Client: The target is a bacterial ABM domain-containing protein: MSKVSMVGKITCKDGQGDAMEAVFADMVAACKDESGLEIYSYHRGDNNTYWFFALMTNQEAMKGHGQNDAMKQAMAAFGSVMAAPPEMHVTTPVVANGFDC

The starting nanobody, numbered sequentially, is: QLQLVESGGGLVQAGGSLRLSCTASGSTLIMGWFRQGPGKEREFVASIMVLYDVPYYADSVKGRFTISRDNAKNTLYLQMNSLKSEDTAVYYCAALPLTPTGDSGYHWGKGTRVTVSS

Backbone model:
Amino acid sequence: MSKVSMVGKITCKDGQGDAMEAVFADMVAACKDESGLEIYSYHRGDNNTYWFFALMTNQEAMKGHGQNDAMKQAMAAFGSVMAAPPEMHVTTPVVANGFDC
Amino acid sequence: QLQLVESGGGLVQAGGSLRLSCTASGSTLIMGWFRQGPGKEREFVASIMVLYDVPYYADSVKGRFTISRDNAKNTLYLQMNSLKSEDTAVYYCAALPLTPTGDSGYHWGKGTRVTVSS
């Protein structure tokens, strides 16, 4: 079965970039023991935007990621720094260098 | 195409309560509520990230509004308590579909009007 990926964009409130990046660091740390979450990265963009990529081994790994209580706890601070709801999509990797699809 | 149908708007006295509903025609990654008051820009109210079941609220509604979801009915709720005149707006349901449909970004309902009288 193919791996599962997620891609998305998060928009930060003006002046809250440092706080937003701290929330991302906590979220990534909360997932360190998720063996099925193979890549999880956040990227600084223009105009208070951040972009993310997640690569999961399969659908079961995605379900497990959604049930991670430490991740849910880290996300609690997220709402105070977001300017808008996230944009995100569940995707299927088709071709890549750096990881196996 | 993802379709969103809102209901539950109406006239209510200040201090009162109202519950909005939004039914989605398909699976979603995120569902939420936005509102546009008289002479104002559309603003975020609340959303829920469906995968995590984690809600988020605008500061202006924290403690007064509760967002929730019934997975079996594919329906989003917004319970609005302790309503104030500044909550008067058209409330729009918004959602990101689980499966890409060719349309980018959020899909929007037609809105439901909430009027809070003093």

Consultant: Every structure and binding outcome here is computed, and none is measured.

Client: True or false: the nanobody with L51F, L98M and Y106F is predicted to bind less tightly.

Consultant: True, predicted binding weakens. Phe106 lacks the hydroxyl that hydrogen-bonds to the target's Pro86 backbone. Position 51 trades target Met6 for His65, and position 98 shifts from target Val90 to Met62. Any of these could contribute, and the start remains the current lead.

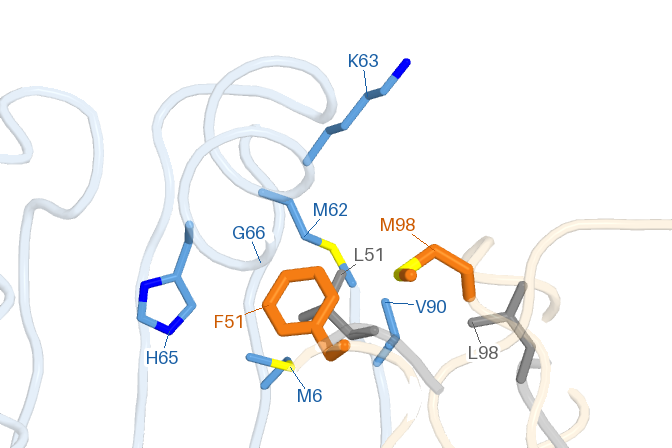
L51F and L98M beside target Met6, Met62, His65 and Val90, with old side chains gray, new ones orange and target residues blue. These views use one predicted model apiece and draw its polar contacts as dashes; the text goes by what most predictions agree on, which may be fewer bonds.

Client: Do L29S, M49K and Y56I reduce predicted binding?

Consultant: Yes, sharply. Originally, Leu29 lies along target Met88, His89 and Val90, Met49 meets target Met75 and Pro86, and Tyr56 covers target Gly79 and Met82. The variant cannot be placed reliably, so its contacts are unknown. Serine and charged lysine plausibly suit this greasy surface poorly.

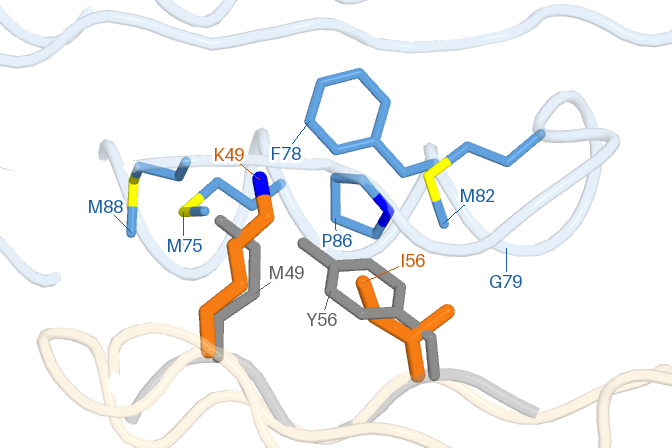
Y56I and M49K with target Met75, Gly79, Met82 and Pro86.

Client: Does S47R strengthen modelled binding?

Consultant: No, modelled binding gets much weaker. Ser47 only grazes target Pro85, and with arginine no dependable arrangement emerges. A long, charged side chain may not fit there.

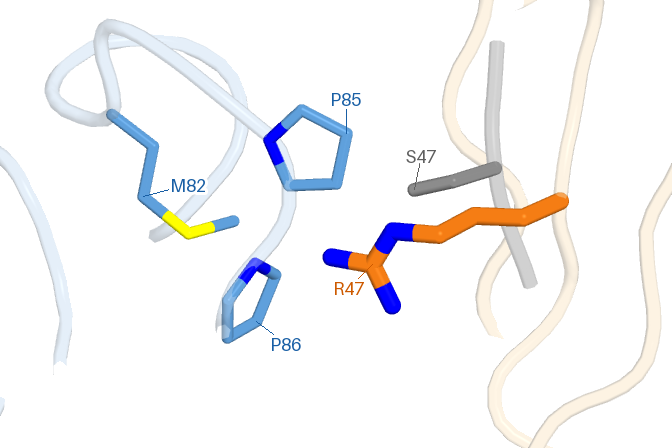
S47R near target Met82, Pro85 and Pro86.

Client: Any binding penalty from P55T and L98G?

Consultant: None; it's a predicted bonus, and this becomes the current lead. Position 55 has no lasting target contact either way, and Gly98 gives up leucine's contact with target Val90. However, the binder's Tyr56 gains a hydrogen bond to the target's Met75 backbone. Removing proline and adding glycine both loosen a backbone, which may let the loops settle better.

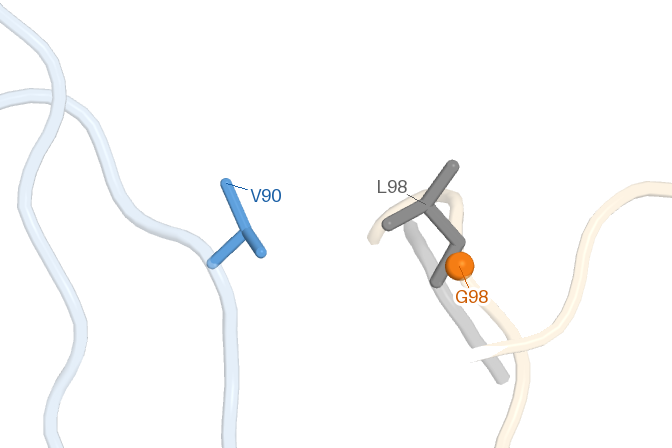
L98G beside target Val90.

Client: Are L51F and T99R likely to strengthen binding?

Consultant: No, they are predicted to weaken it. Phe51 adds target His65 to leucine's contacts, while position 99 stays unengaged. The binder's Met49 gains target Pro86, but its Val54 loses target Met75. Perhaps the bulkier ring displaces its own loop.

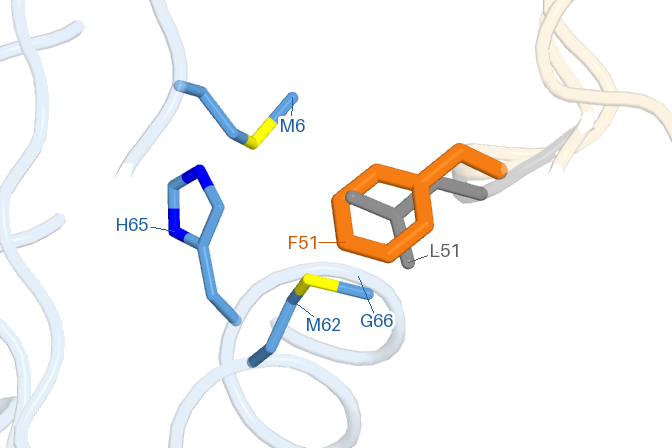
L51F among target Met6, Met62, His65 and Gly66.

Client: True or false: the L51F, G98F variant is expected to bind less tightly than the current lead.

Consultant: True, expected binding falls. Phe51 adds target Met6 and His65, and Phe98 reaches target Met62 and Val90 where glycine holds nothing. These added contacts don't explain the loss. Every round with L51F so far fares worse, which makes it suspect, though it never appears alone.

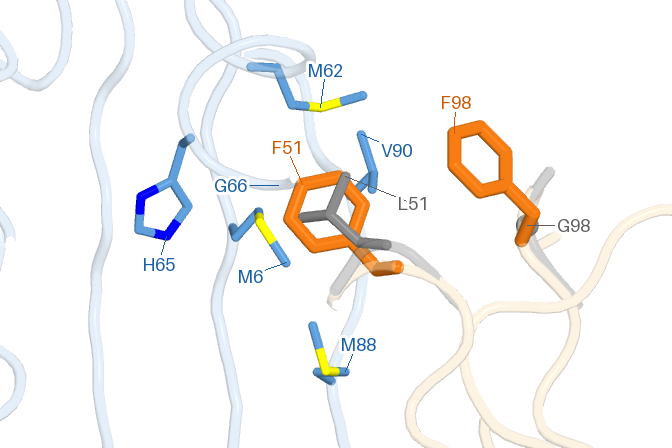
L51F and G98F with target Met6, Met62, His65 and Val90.

Client: Do M49F, G98F and T99R reduce binding?

Consultant: No, predicted binding increases, and all three join the current lead. Phe49 keeps methionine's contact with target Met75 and adds Met82 and Pro86, a hydrophobic patch suited to a ring. Positions 98 and 99 now engage: Phe98 rests against target Met62 and Val90, pairing backbones with the latter, and Arg99 hydrogen-bonds to target Thr92. The binder's Pro100 also meets target His89 and Thr91. The loop seems to settle along that strand, though no single mutation can take the credit.

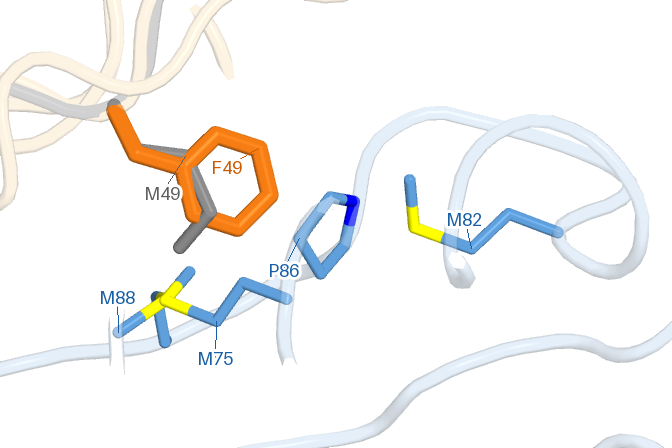
M49F with target Met75, Met82, Pro86 and Met88.

Client: Does L96N strengthen binding?

Consultant: Yes, computed binding strengthens, so it is carried forward. Leu96 simply leans on target Glu87. Asn96 keeps that contact, adds target His89 and hydrogen-bonds to the target's Met88 backbone. An amide can satisfy a strand's exposed backbone as leucine cannot, which probably explains the gain.

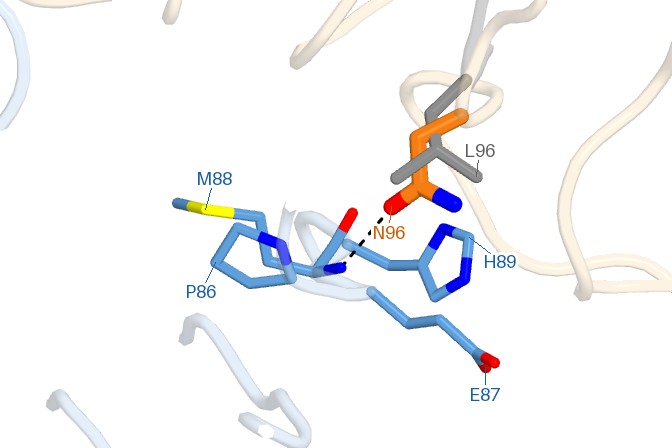
L96N alongside target Glu87, Met88 and His89.

Client: Any penalty from R99T and S104N?

Consultant: Yes, a large predicted penalty. In the current lead, Arg99 hydrogen-bonds to the target's Val90 backbone and Thr92, and touches Thr91 between them. Thr99 keeps none of this. Position 104 has no stable contact before or after, so losing arginine is the likelier cause.

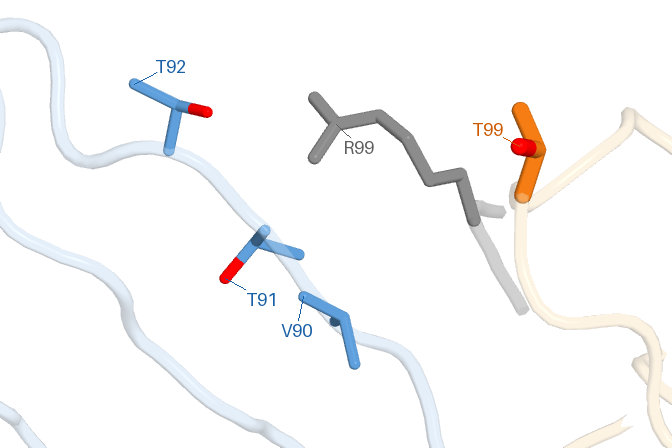
R99T beside target Val90, Thr91 and Thr92.

Client: Is Y52T likely to strengthen binding?

Consultant: No, it is predicted to weaken it greatly. Tyr52 hydrogen-bonds to target His65 and nestles against Gly66, Met71 and Met75 in the target's helices. Thr52 touches target Gly66, Lys72 and Met75, but appears too short to reach His65 or Met71.

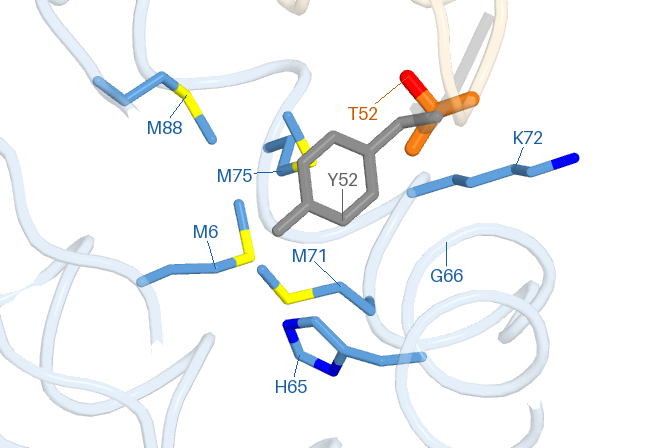
Y52T among target His65, Gly66, Met71, Lys72 and Met75.

Client: True or false: Y52L loosens predicted binding.

Consultant: True, by a wide predicted margin. Leu52 also loses target His65 and Met71, despite gaining a backbone hydrogen bond to target Lys72. Hydrophobic bulk alone seems unable to replace tyrosine's ring and hydroxyl.

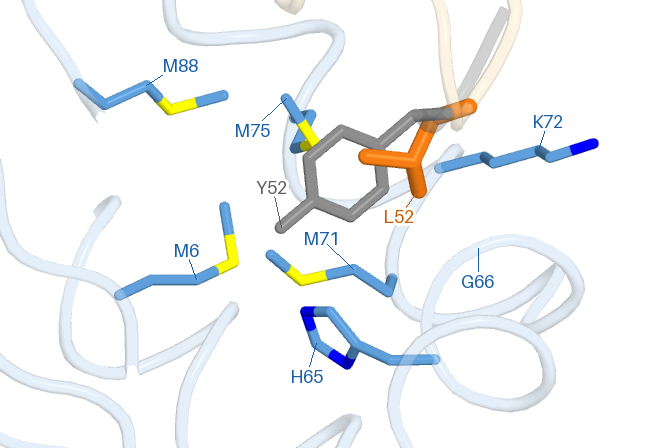
Y52L with target His65, Met71, Lys72 and Met75.

Client: Do F49M, F98L and R99T reduce binding?

Consultant: Yes, modelled binding drops. Met49 gains target Met88 but loses Phe78 and Met82. Leu98 keeps the backbone pairing with target Val90 but loses Met62, and Thr99 only brushes the strand. The contacts don't explain why this costs less than the earlier round containing R99T.

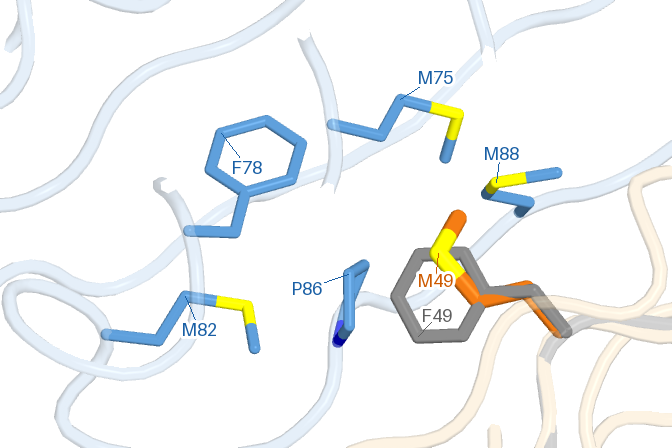
F49M amid target Met75, Phe78, Met82, Pro86 and Met88.

Client: Does R99L strengthen binding?

Consultant: No, predicted binding gets far weaker. Leu99 skims target His89 and Val90 without replacing arginine's hydrogen bonds. This round isolates position 99, and suggests that it needs both reach and hydrogen-bond donors.

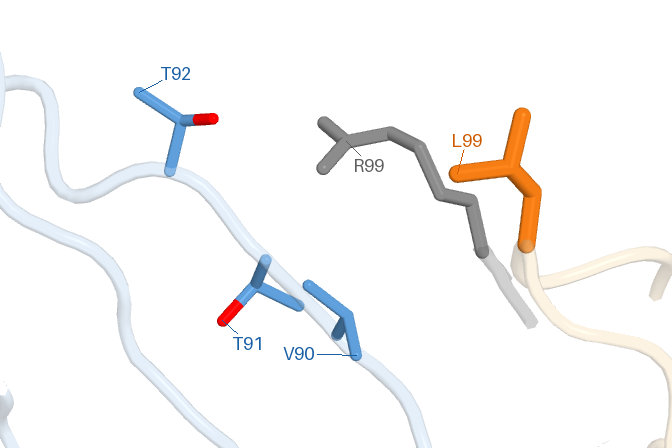
R99L near target Val90, Thr91 and Thr92.

Client: Any penalty from N96V?

Consultant: Yes, a heavy computed penalty. Val96 loses the hydrogen bond to target Met88 and hardly meets the strand. The binder shifts, its Leu29 leaving target His89 and its Ile30 leaving target Pro86. With leucine and valine both trailing asparagine, the amide probably helps set the alignment.

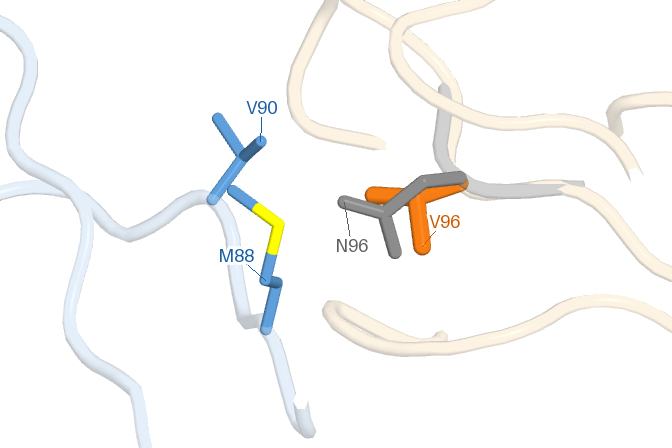
N96V with target Met88 and Val90, the old binder overlaid on the new pose.

Client: Are Y56V, R99S and P100N likely to strengthen binding?

Consultant: No, they are expected to weaken it severely. Val56 touches target Ala76 and Phe78, but loses Gly79, Met82 and the hydrogen bond to Met75. Ser99 lets go of the strand, and Asn100 forfeits proline's contacts with target His89 and Thr91. Losing Arg99 could suffice, so the other mutations' costs are uncertain.

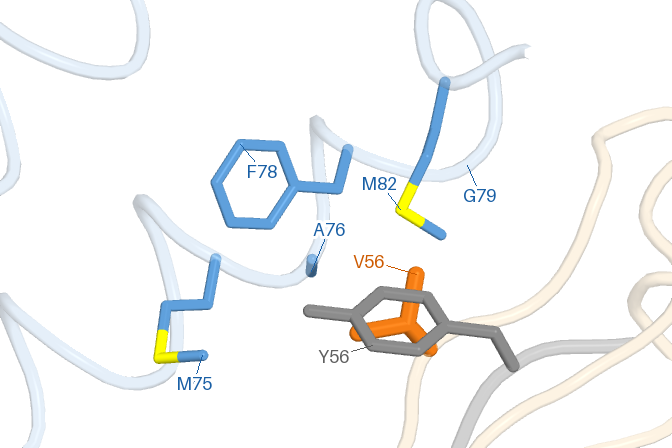
Y56V beside target Met75, Ala76, Phe78, Gly79 and Met82.

Client: True or false: P97E and Y106F make predicted binding less tight.

Consultant: False; predicted binding is roughly equal, and the current lead stays. Glu97 no longer rests on target His89 but keeps its backbone hydrogen bond there, which needs no particular side chain. Phe106 retains target Pro85 while losing Glu87 and the contact and hydrogen bond with Pro86. Tyrosine's hydroxyl seems dispensable in this combination.

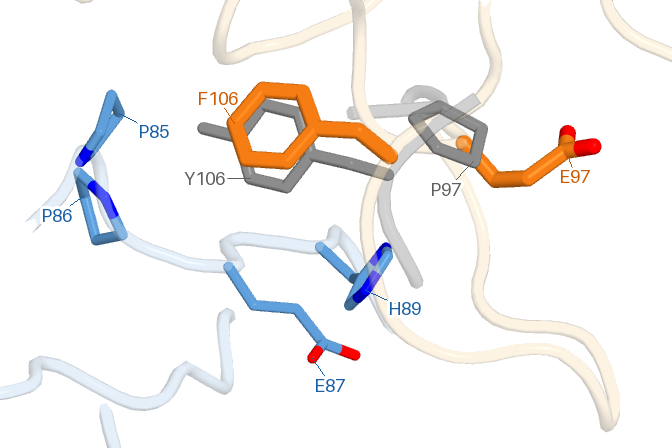
Y106F and P97E with target Pro85, Pro86, Glu87 and His89.

Client: Which design is best overall?

Consultant: The one carrying M49F, P55T, L96N, L98F and T99R relative to the start. It is predicted to bind far better, with a confidently modelled interface: QLQLVESGGGLVQAGGSLRLSCTASGSTLIMGWFRQGPGKEREFVASIFVLYDVTYYADSVKGRFTISRDNAKNTLYLQMNSLKSEDTAVYYCAANPFRPTGDSGYHWGKGTRVTVSS

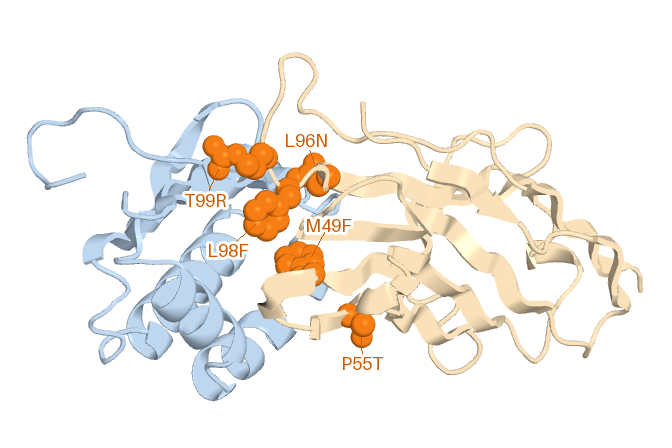
The final complex, target pale blue and binder pale orange, with side chains that differ from the start as orange spheres.

Client: What does this target want from a binder?

Consultant: The predictions favor aromatic side chains against its methionine-rich helices and hydrogen bonds along its strand from Met88 to Thr92. On the helical side, the binder's Tyr52 has the clearest support, offering both a ring and a hydroxyl. Phe49, Tyr56 and Phe98 also cover methionines, though their evidence comes from combined mutations. Along the strand, the predictions favor an amide at binder position 96 and arginine at 99, whose contacts appear only in designs that also have Phe49 and Phe98. The binder's Leu29, Ile30 and Pro100 add nonpolar contacts there.

They argue against arginine at binder position 47, threonine or leucine at 52, aliphatic side chains at 96 or 99, and probably phenylalanine in place of Leu51.